# Side-chain swaps in a minibinder against a Chloroflexota glutaredoxin family protein

The starting design was a helical minibinder of 63 residues, modelled with its second and third helices against a glutaredoxin family protein from Chloroflexota.

Target sequence: MSDSARQLVMYVRRNFCPYVGIARHVLDELGAPYREIDIDADTAARDRVVQWTGFLSVPTLVVAEAGEVVPYEPPAHLPRGHSPRGIDRGSMITEASDSELTRWLEKHDLIPHDTPEIKDALDRGAD

Starting binder: SLEEEHAEVLEEFEEIAESVKGTEPEAYFAELRDEIIENAGNPDALSYFIEKLEDAIAYVRSQ

The two are predicted to dock like this:
């Protein structure tokens, strides 16, 4: 797996959430490495999600510099009160569908390339 | 009215929350309800919560 200067961080909640389940499934299927942050156990993380999305919307995925947990660049503007769902904000995407998340991961080169299992998953996600 | 639409959304969430009581997703629905209450009076937030309500209904039906 090639090293990236950046890493994937997924903000989640402690309790069951269908969209977090979707994101975990996609990331696990594609073999994309990621770090989870539970916003119910980390008040600063909770405040960041509210600041970024206007709500407690999870999963919120960000591309961060190595060792960081916030976007490597400011996410594209989202007017306050508007739905964050599925919008490619560059360094951030919230509540993405299977296909939206796969495309976003590909754009950021977060999907490992060099195993047959990963290649098969990429072929399925490209529909 | 916005107030009436918000009340309808909240009422339907209460029904869903009752239907999942005692199951794994109960807390998720309770927290979403609280968020809806906190954002009363914001029409842009209402449309987002309607989307979340539609997802919640689809989820319950898939169980």
């Amino acid at each position: 797996m090639s090293d990236s200067a950046r890493q994937l961080v997924m903000y989640v909640r402690r309790n069951f959430c269908p969209y977090v389940g979707i994101a975990r499934h996609v990331l696990d299927e594609l073999g994309a490495p990621y770090r989870e942050i539970d916003i119910d156990a980390d008040t600063a993380a909770r405040d960041r999600v509210v600041q970024w999305t206007g709500f407690l919307s999870v999963p919120t995925l960000v591309v961060a510099e190595a060792g960081e947990v916030v976007p490597y660049e400011p996410p594209a503007h989202l007017p306050r009160g508007h739905s964050p769902r599925g919008i490619d904000r560059g360094s951030m995407i919230t509540e993405a569908s299977d296909s939206e998340l796969t495309r976003w991961l590909e754009k950021h080169d977060l999907i490992p390339h060099d195993t047959p299992e990963i290649k098969d998953a990429l072929d399925r996600g490209a529909d | 009215s916005l107030e009436e639409e918000h009340a309808e959304v909240l009422e339907e969430f209460e029904e869903i929350a009752e239907s999942v009581k005692g199951t794994e997703p109960e807390a998720y629905f309770a927290e979403l309800r609280d968020e809806i209450i906190e954002n009363a009076g914001n029409p842009d937030a209402l449309s987002y919560f309607i989307e979340k309500l539609e997802d919640a209904i689809a989820y319950v039906r898939s169980q």

Binder helix 2 lay along the target's R13, F16 and C17 and reached over to F55 and L56. Helix 3 covered the target's F55 and the loop from G81 to R85, made polar contacts with S57 and E95, and touched F16 at its far end.

Every structure here, and every gain, loss or lack of change, was computed rather than measured. Each round was compared with the template, meaning the best design up to that point.

## Round 1: A45G

The binder's A45, in helix 3, rested on the target's F55 and made a backbone hydrogen bond with G81. Swapping it for glycine was predicted to weaken binding.

G45 only grazed those residues, and the binder's Y48 lost hold of the target's E95. The methyl group probably filled a small space against F55, and glycine also tends to loosen a helix. Alanine stayed.

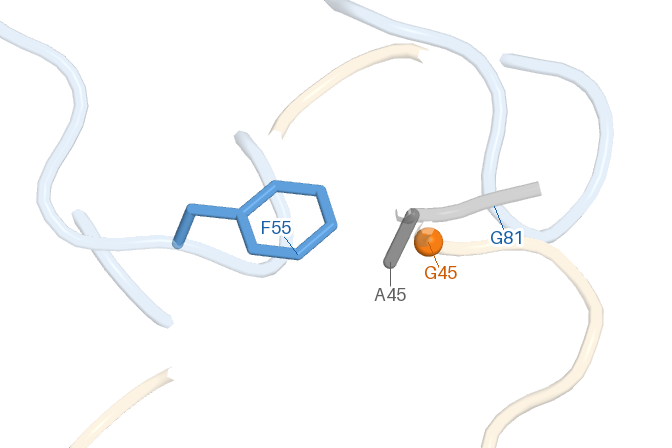
The A45G swap beside the target's F55 and G81, with the old side chain in gray, the new one in orange and target residues in blue. The close-ups each come from a single predicted structure, whose polar contacts are dashed; the description keeps to bonds found in a majority of the models.

## Round 2: P25L

P25, in binder helix 2, sat against the target's F16. Leucine in its place was predicted to improve binding, and this design became the template.

L25 also lay on F16, although the binder's Y28 left that ring and its E35 lost contact with the target's F55 and L56. Leucine may cover an aromatic ring better than proline does, enough to outweigh those losses.

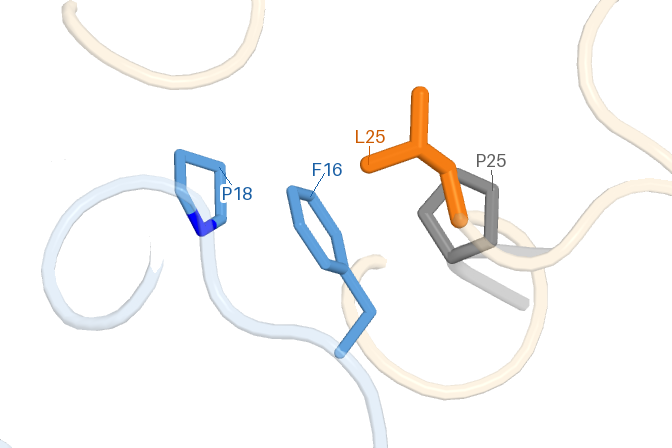
P25L with the target's F16 and P18.

## Round 3: Y48I

The binder's Y48, in helix 3, contacted the target's F55, S83, P84 and E95, with hydrogen bonds to S57 and E95. The change to isoleucine was expected to reduce affinity sharply.

I48 reached only F55 and S83. A short, branched hydrocarbon side chain can neither span the same surface nor form hydrogen bonds, which likely accounted for the drop. The swap was discarded.

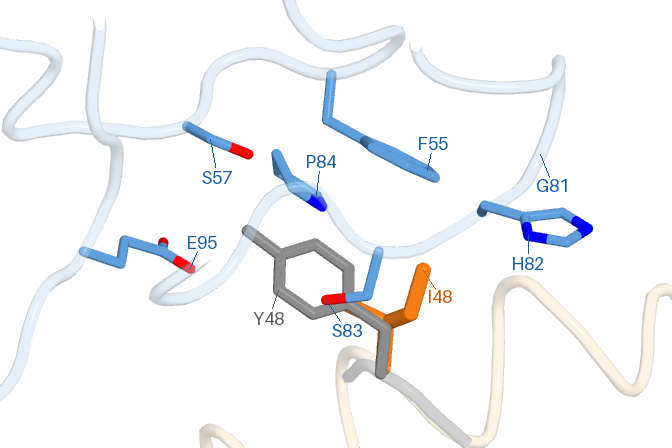
Y48I among the target's F55, S57, S83, P84 and E95.

## Round 4: E24V

E24, in the binder loop before helix 2, leaned on the target's F16. With valine there, the swap was predicted to stabilize the complex, and it joined P25L in the template.

V24 touched the same ring, so the contacts alone did not explain the gain. One possibility is that an uncharged side chain is easier to bury against phenylalanine than a carboxylate, which prefers water.

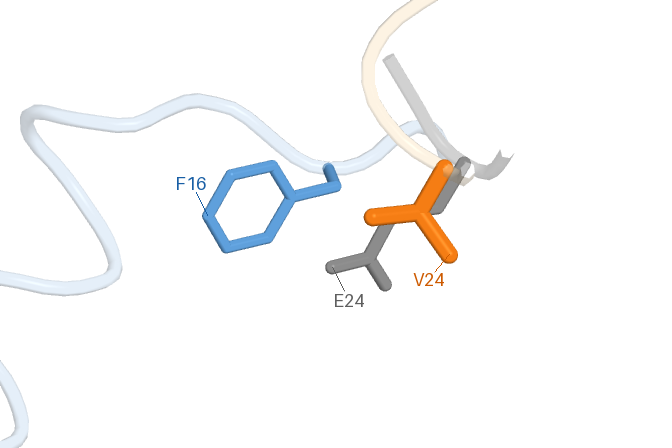
E24V next to the target's F16.

## Round 5: E31L and D44G

The binder's E31, in helix 2, formed a salt bridge with the target's R13 and a hydrogen bond with N15. D44, in helix 3, just brushed the target's G81. Changing them to leucine and glycine was predicted to impair binding.

L31 made little contact with R13 or N15, and G44 remained marginal to G81. Losing the glutamate's polar bonds is a plausible cause, but the glycine could have contributed too. Neither swap was kept.

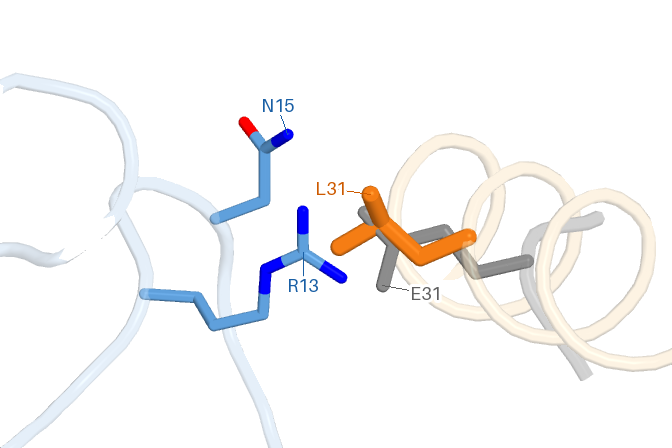
E31L with the target's R13 and N15.

## Round 6: F49L and K52Y

Both swaps fell in binder helix 3, where F49 lay against the target's F55 and K52 formed a salt bridge with E95. Together they were predicted to leave binding about the same, so the template stood.

L49 still met F55, while Y52 turned to the target's P18 and Y19. The binder's V24 and Y28 also shifted toward the target's N15. New aromatic packing may have offset the lost salt bridge, though the individual effects could not be separated.

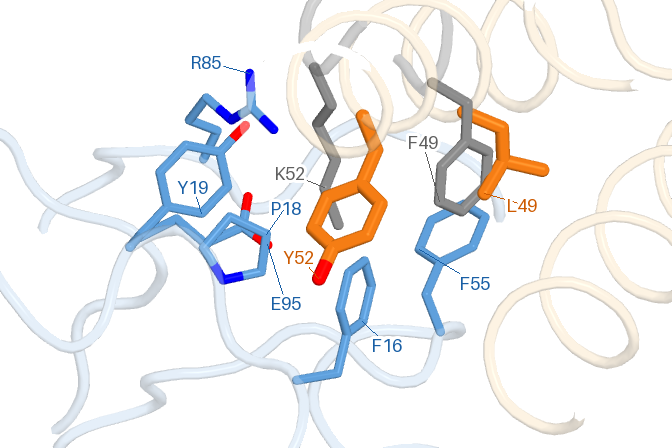
K52Y and F49L with the target's P18, Y19, F55, R85 and E95.

## Round 7: Y48K

In the template, the binder's Y48 lay across the target's F55, S83, P84, R85 and E95 and hydrogen-bonded to S57 and E95. Lysine here was predicted to destabilize the complex severely.

The model could not place this binder reliably, so there were no new contacts to interpret. Lysine might in principle pair with E95, but it lacks a flat ring and would bring positive charge near the target's R85. Tyrosine was retained.

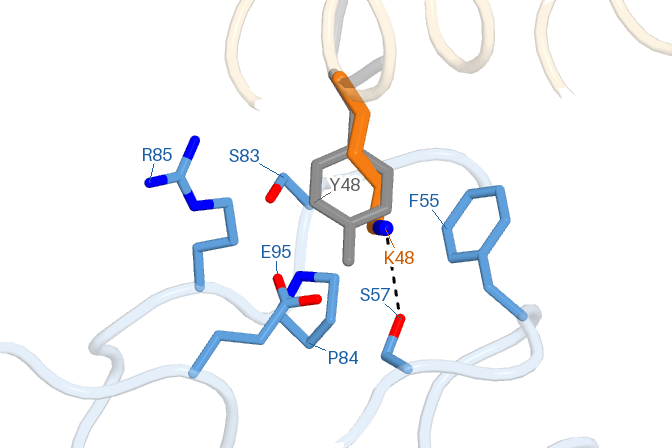
Y48K with the target's F55, S57, S83, P84, R85 and E95.

## Round 8: D55V

The binder's D55, in helix 3, made a salt bridge with the target's R85 and both touched and hydrogen-bonded to Y19. Replacing it with valine was expected to reduce affinity.

V55 stayed against Y19 but made neither polar bond. This suggested that the carboxylate supplied something that simple packing could not, and aspartate remained.

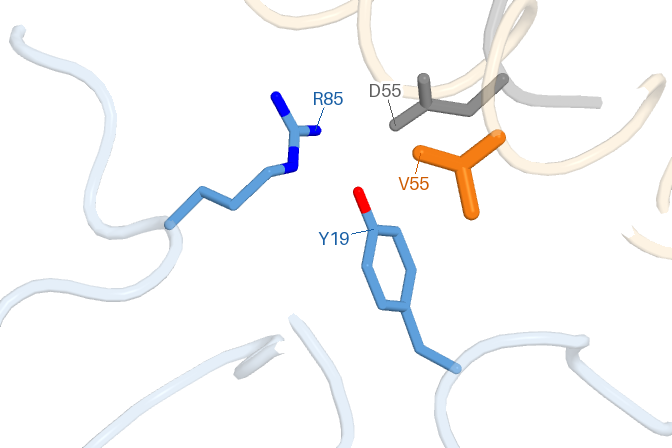
D55V with the target's Y19 and R85.

## Round 9: Y48H

This round put histidine in place of the binder's Y48, which bridged the target's F55 and S83–R85 stretch and hydrogen-bonded to S57 and E95. It was predicted to weaken binding greatly and was dropped.

H48 kept much of the packing and gained a hydrogen bond to S83, while the binder's K52 settled against the target's R85. However, H48 reached neither S57 nor E95. A ring alone was apparently insufficient, and all three replacements pointed to the value of tyrosine's length and hydroxyl.

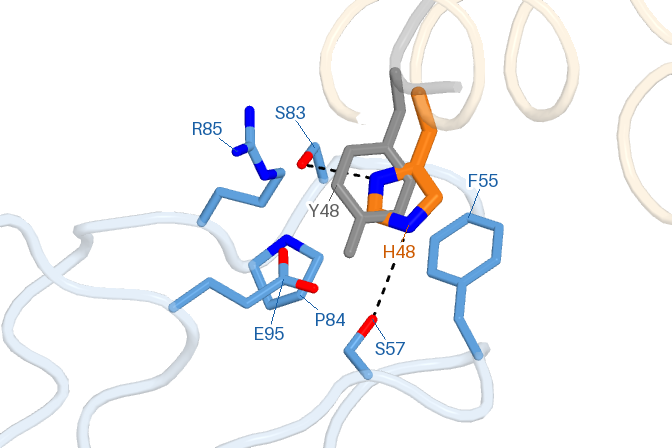
Y48H with the target's F55, S57, S83, P84, R85 and E95.

## Round 10: H6F and Y59L

H6, in binder helix 1, had no consistent contact with the target. Y59, near the end of helix 3, rested on the target's F16 and P18. The swaps to phenylalanine and leucine were predicted to strengthen binding substantially, and both entered the template.

F6 likewise stayed clear of the interface, and L59 touched only P18. In helix 2, the binder's E31 gained packing with the target's R13, and E35 recovered its hydrogen bond to the L56 backbone. A smaller residue at 59 may have let the helices seat better, or F6 may have steadied the binder's fold. Neither swap was tested alone.

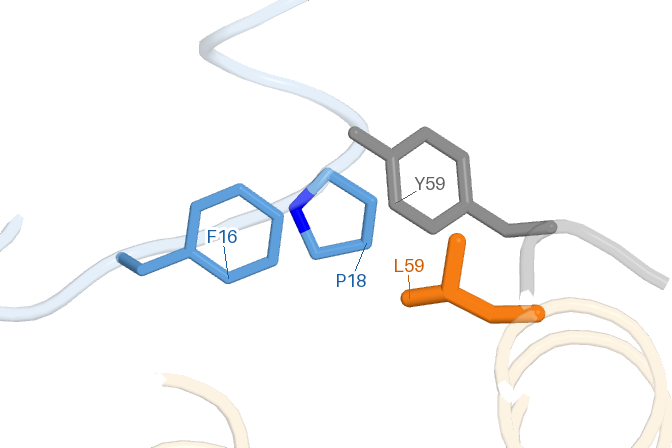
Y59L with the target's F16 and P18.

## Round 11: L25K

The binder's L25 lay on the target's F16. Putting lysine there was predicted to impair binding badly, and leucine was kept.

K25 still touched F16, the binder's Y28 returned to that ring, and its E51 gained a hydrogen bond to the target's S83. Meanwhile, the binder's N39 left the target's F55 and Y48 lost E95. A charged side chain probably suited this nonpolar spot poorly, and the disturbance seemed to spread across the interface.

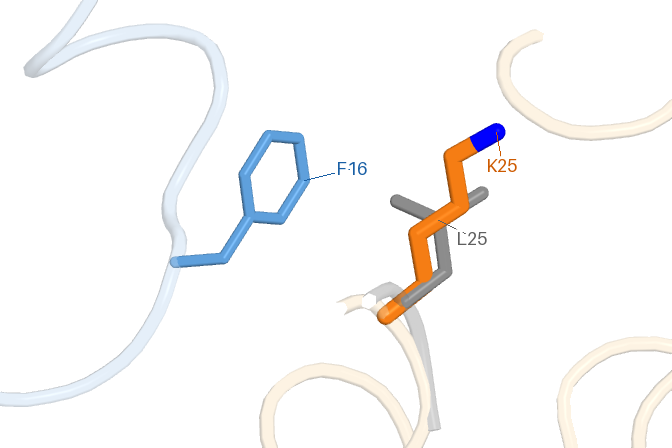
L25K next to the target's F16.

## Round 12: V24P

The binder's loop residue V24, which contacted the target's F16, became proline. Little change in affinity was expected, and the template kept valine.

P24 held the same contact. Proline is also compact and uncharged, and the loop apparently accommodated its restricted backbone.

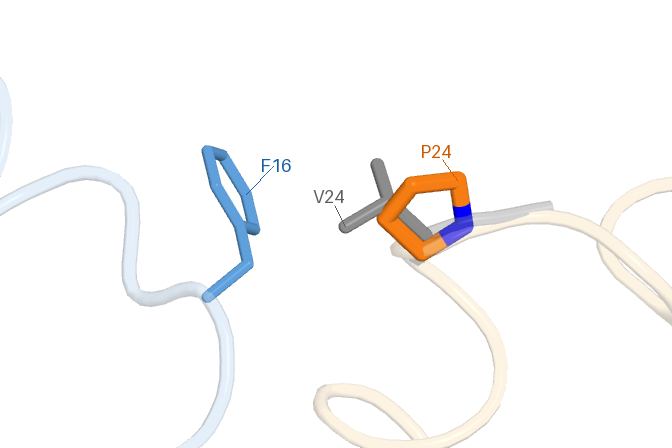
V24P next to the target's F16.

## Round 13: A27Y and A45H

Two binder alanines were enlarged: A27 in helix 2, which touched the target's N15, and A45, which touched F55. The pair was predicted to destabilize the complex considerably and was not carried forward.

Y27 and H45 kept those partners. The binder's N39 came away from the target's F55 and Y48 lost packing with E95, while K52 gained packing with R85 and E95. Extra bulk may have wedged the surfaces apart, but either swap could have been responsible.

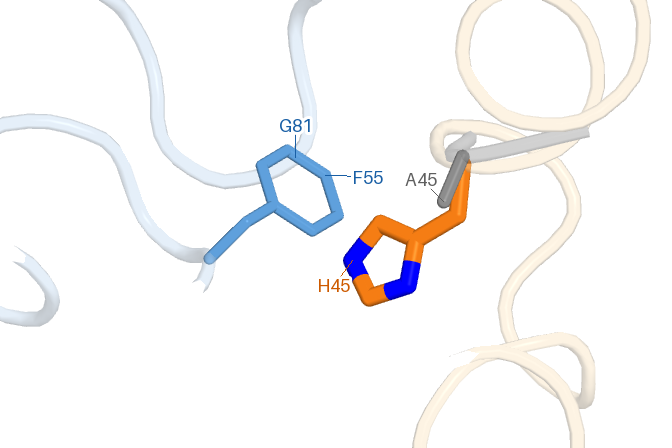
A45H with the target's F55 and G81.

## Round 14: L59I

The binder's L59 sat against the target's P18. Binding was predicted to be essentially unchanged with isoleucine, so leucine stayed.

I59 met P18 as well. The two side chains match in size and are both nonpolar, and this contact seemed indifferent to where they branch.

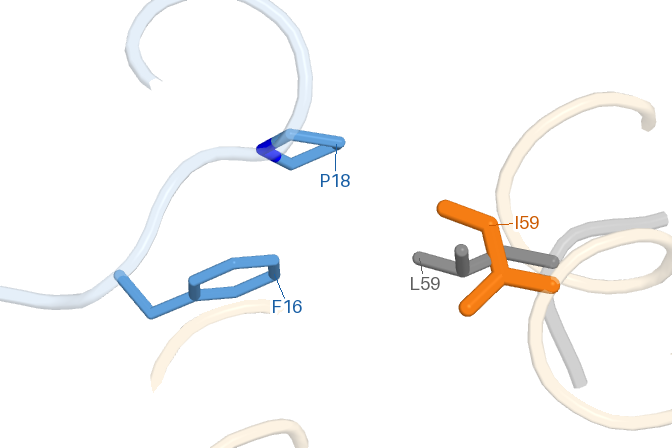
L59I with the target's F16 and P18.

## Round 15: K52Q

The binder's K52, salt-bridged to the target's E95, was swapped for glutamine. This was expected to reduce affinity markedly, and the template kept lysine.

Q52 scarcely reached the target's R85 or E95. The binder's D55 also let go of the target's Y19, and Y28 lost C17. Glutamine seemingly gave up the charge pair with nothing in return, whereas tyrosine in round 6, alongside F49L, had found another surface to rest on.

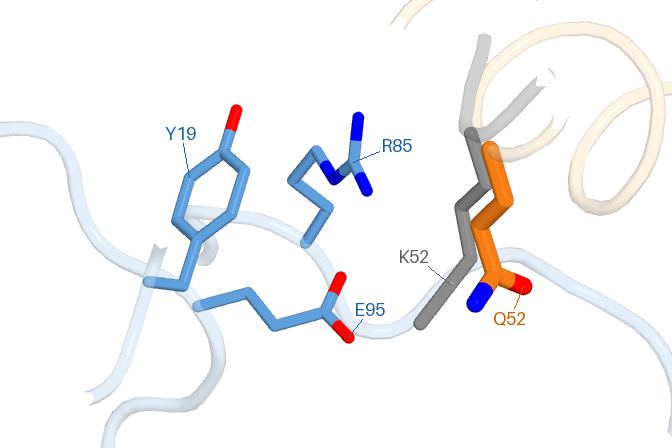
K52Q with the target's Y19, R85 and E95.

## Round 16: V24Q

Glutamine replaced the binder's V24 beside the target's F16. The swap was predicted to have no appreciable effect on binding and was not adopted.

Q24 maintained the contact with F16. Since glutamine resembles the original glutamate but fared like valine and proline, the gain in round 4 probably came from removing the negative charge more than from adding a hydrophobic group.

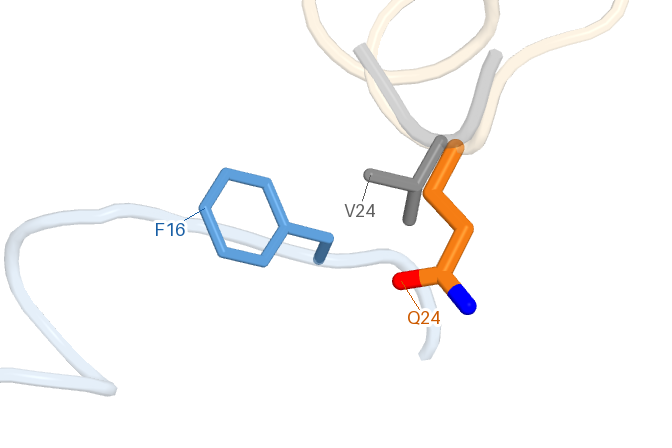
V24Q next to the target's F16.

## Round 17: A45L

The binder's A45, tucked against the target's F55, was changed to leucine. This was predicted to weaken binding drastically, and alanine remained.

No dependable bound arrangement emerged. Together with the glycine result, this suggested a space with room for a methyl group and little more. The histidine design in round 13 fitted that reading, although it carried a second swap.

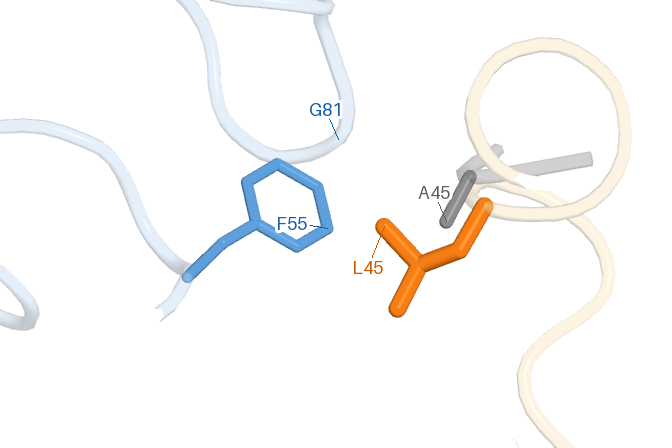
A45L with the target's F55 and G81.

## The best design

The best design was the template from round 10, carrying H6F, E24V, P25L and Y59L. It was predicted to bind far more strongly than the start, with a confidently modelled interface.

Final binder: SLEEEFAEVLEEFEEIAESVKGTVLEAYFAELRDEIIENAGNPDALSYFIEKLEDAIALVRSQ

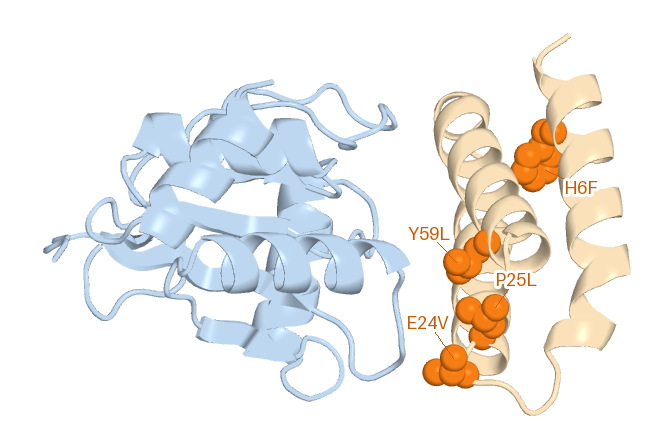
The whole final complex, with the target in pale blue, the binder in pale orange and the side chains that differ from the start as orange spheres.

## What this target wants from a binder

Around the target's F55, the predictions favored a close fit from binder helix 3. They preferred tyrosine at 48, spanning the target's F55, S83 and P84 while hydrogen-bonding to S57 and E95, and alanine at 45.

They also favored complementary charges nearby, with the binder's K52 facing the target's E95 and D55 facing R85 and Y19. The binder's E31 against the target's R13 and N15 looked worth keeping, though it was only changed as part of a pair.

Beside the target's F16, the models preferred leucine at binder position 25 and an uncharged residue at 24, where valine, proline and glutamine did about equally well. Leucine or isoleucine at 59 suited the target's P18, but the large predicted gain belonged to Y59L and H6F together.

The predictions argued against replacing the binder's Y48, shrinking or enlarging A45, placing glutamate at 24 or lysine at 25, and giving up the salt bridges at 52 or 55 without a compensating contact.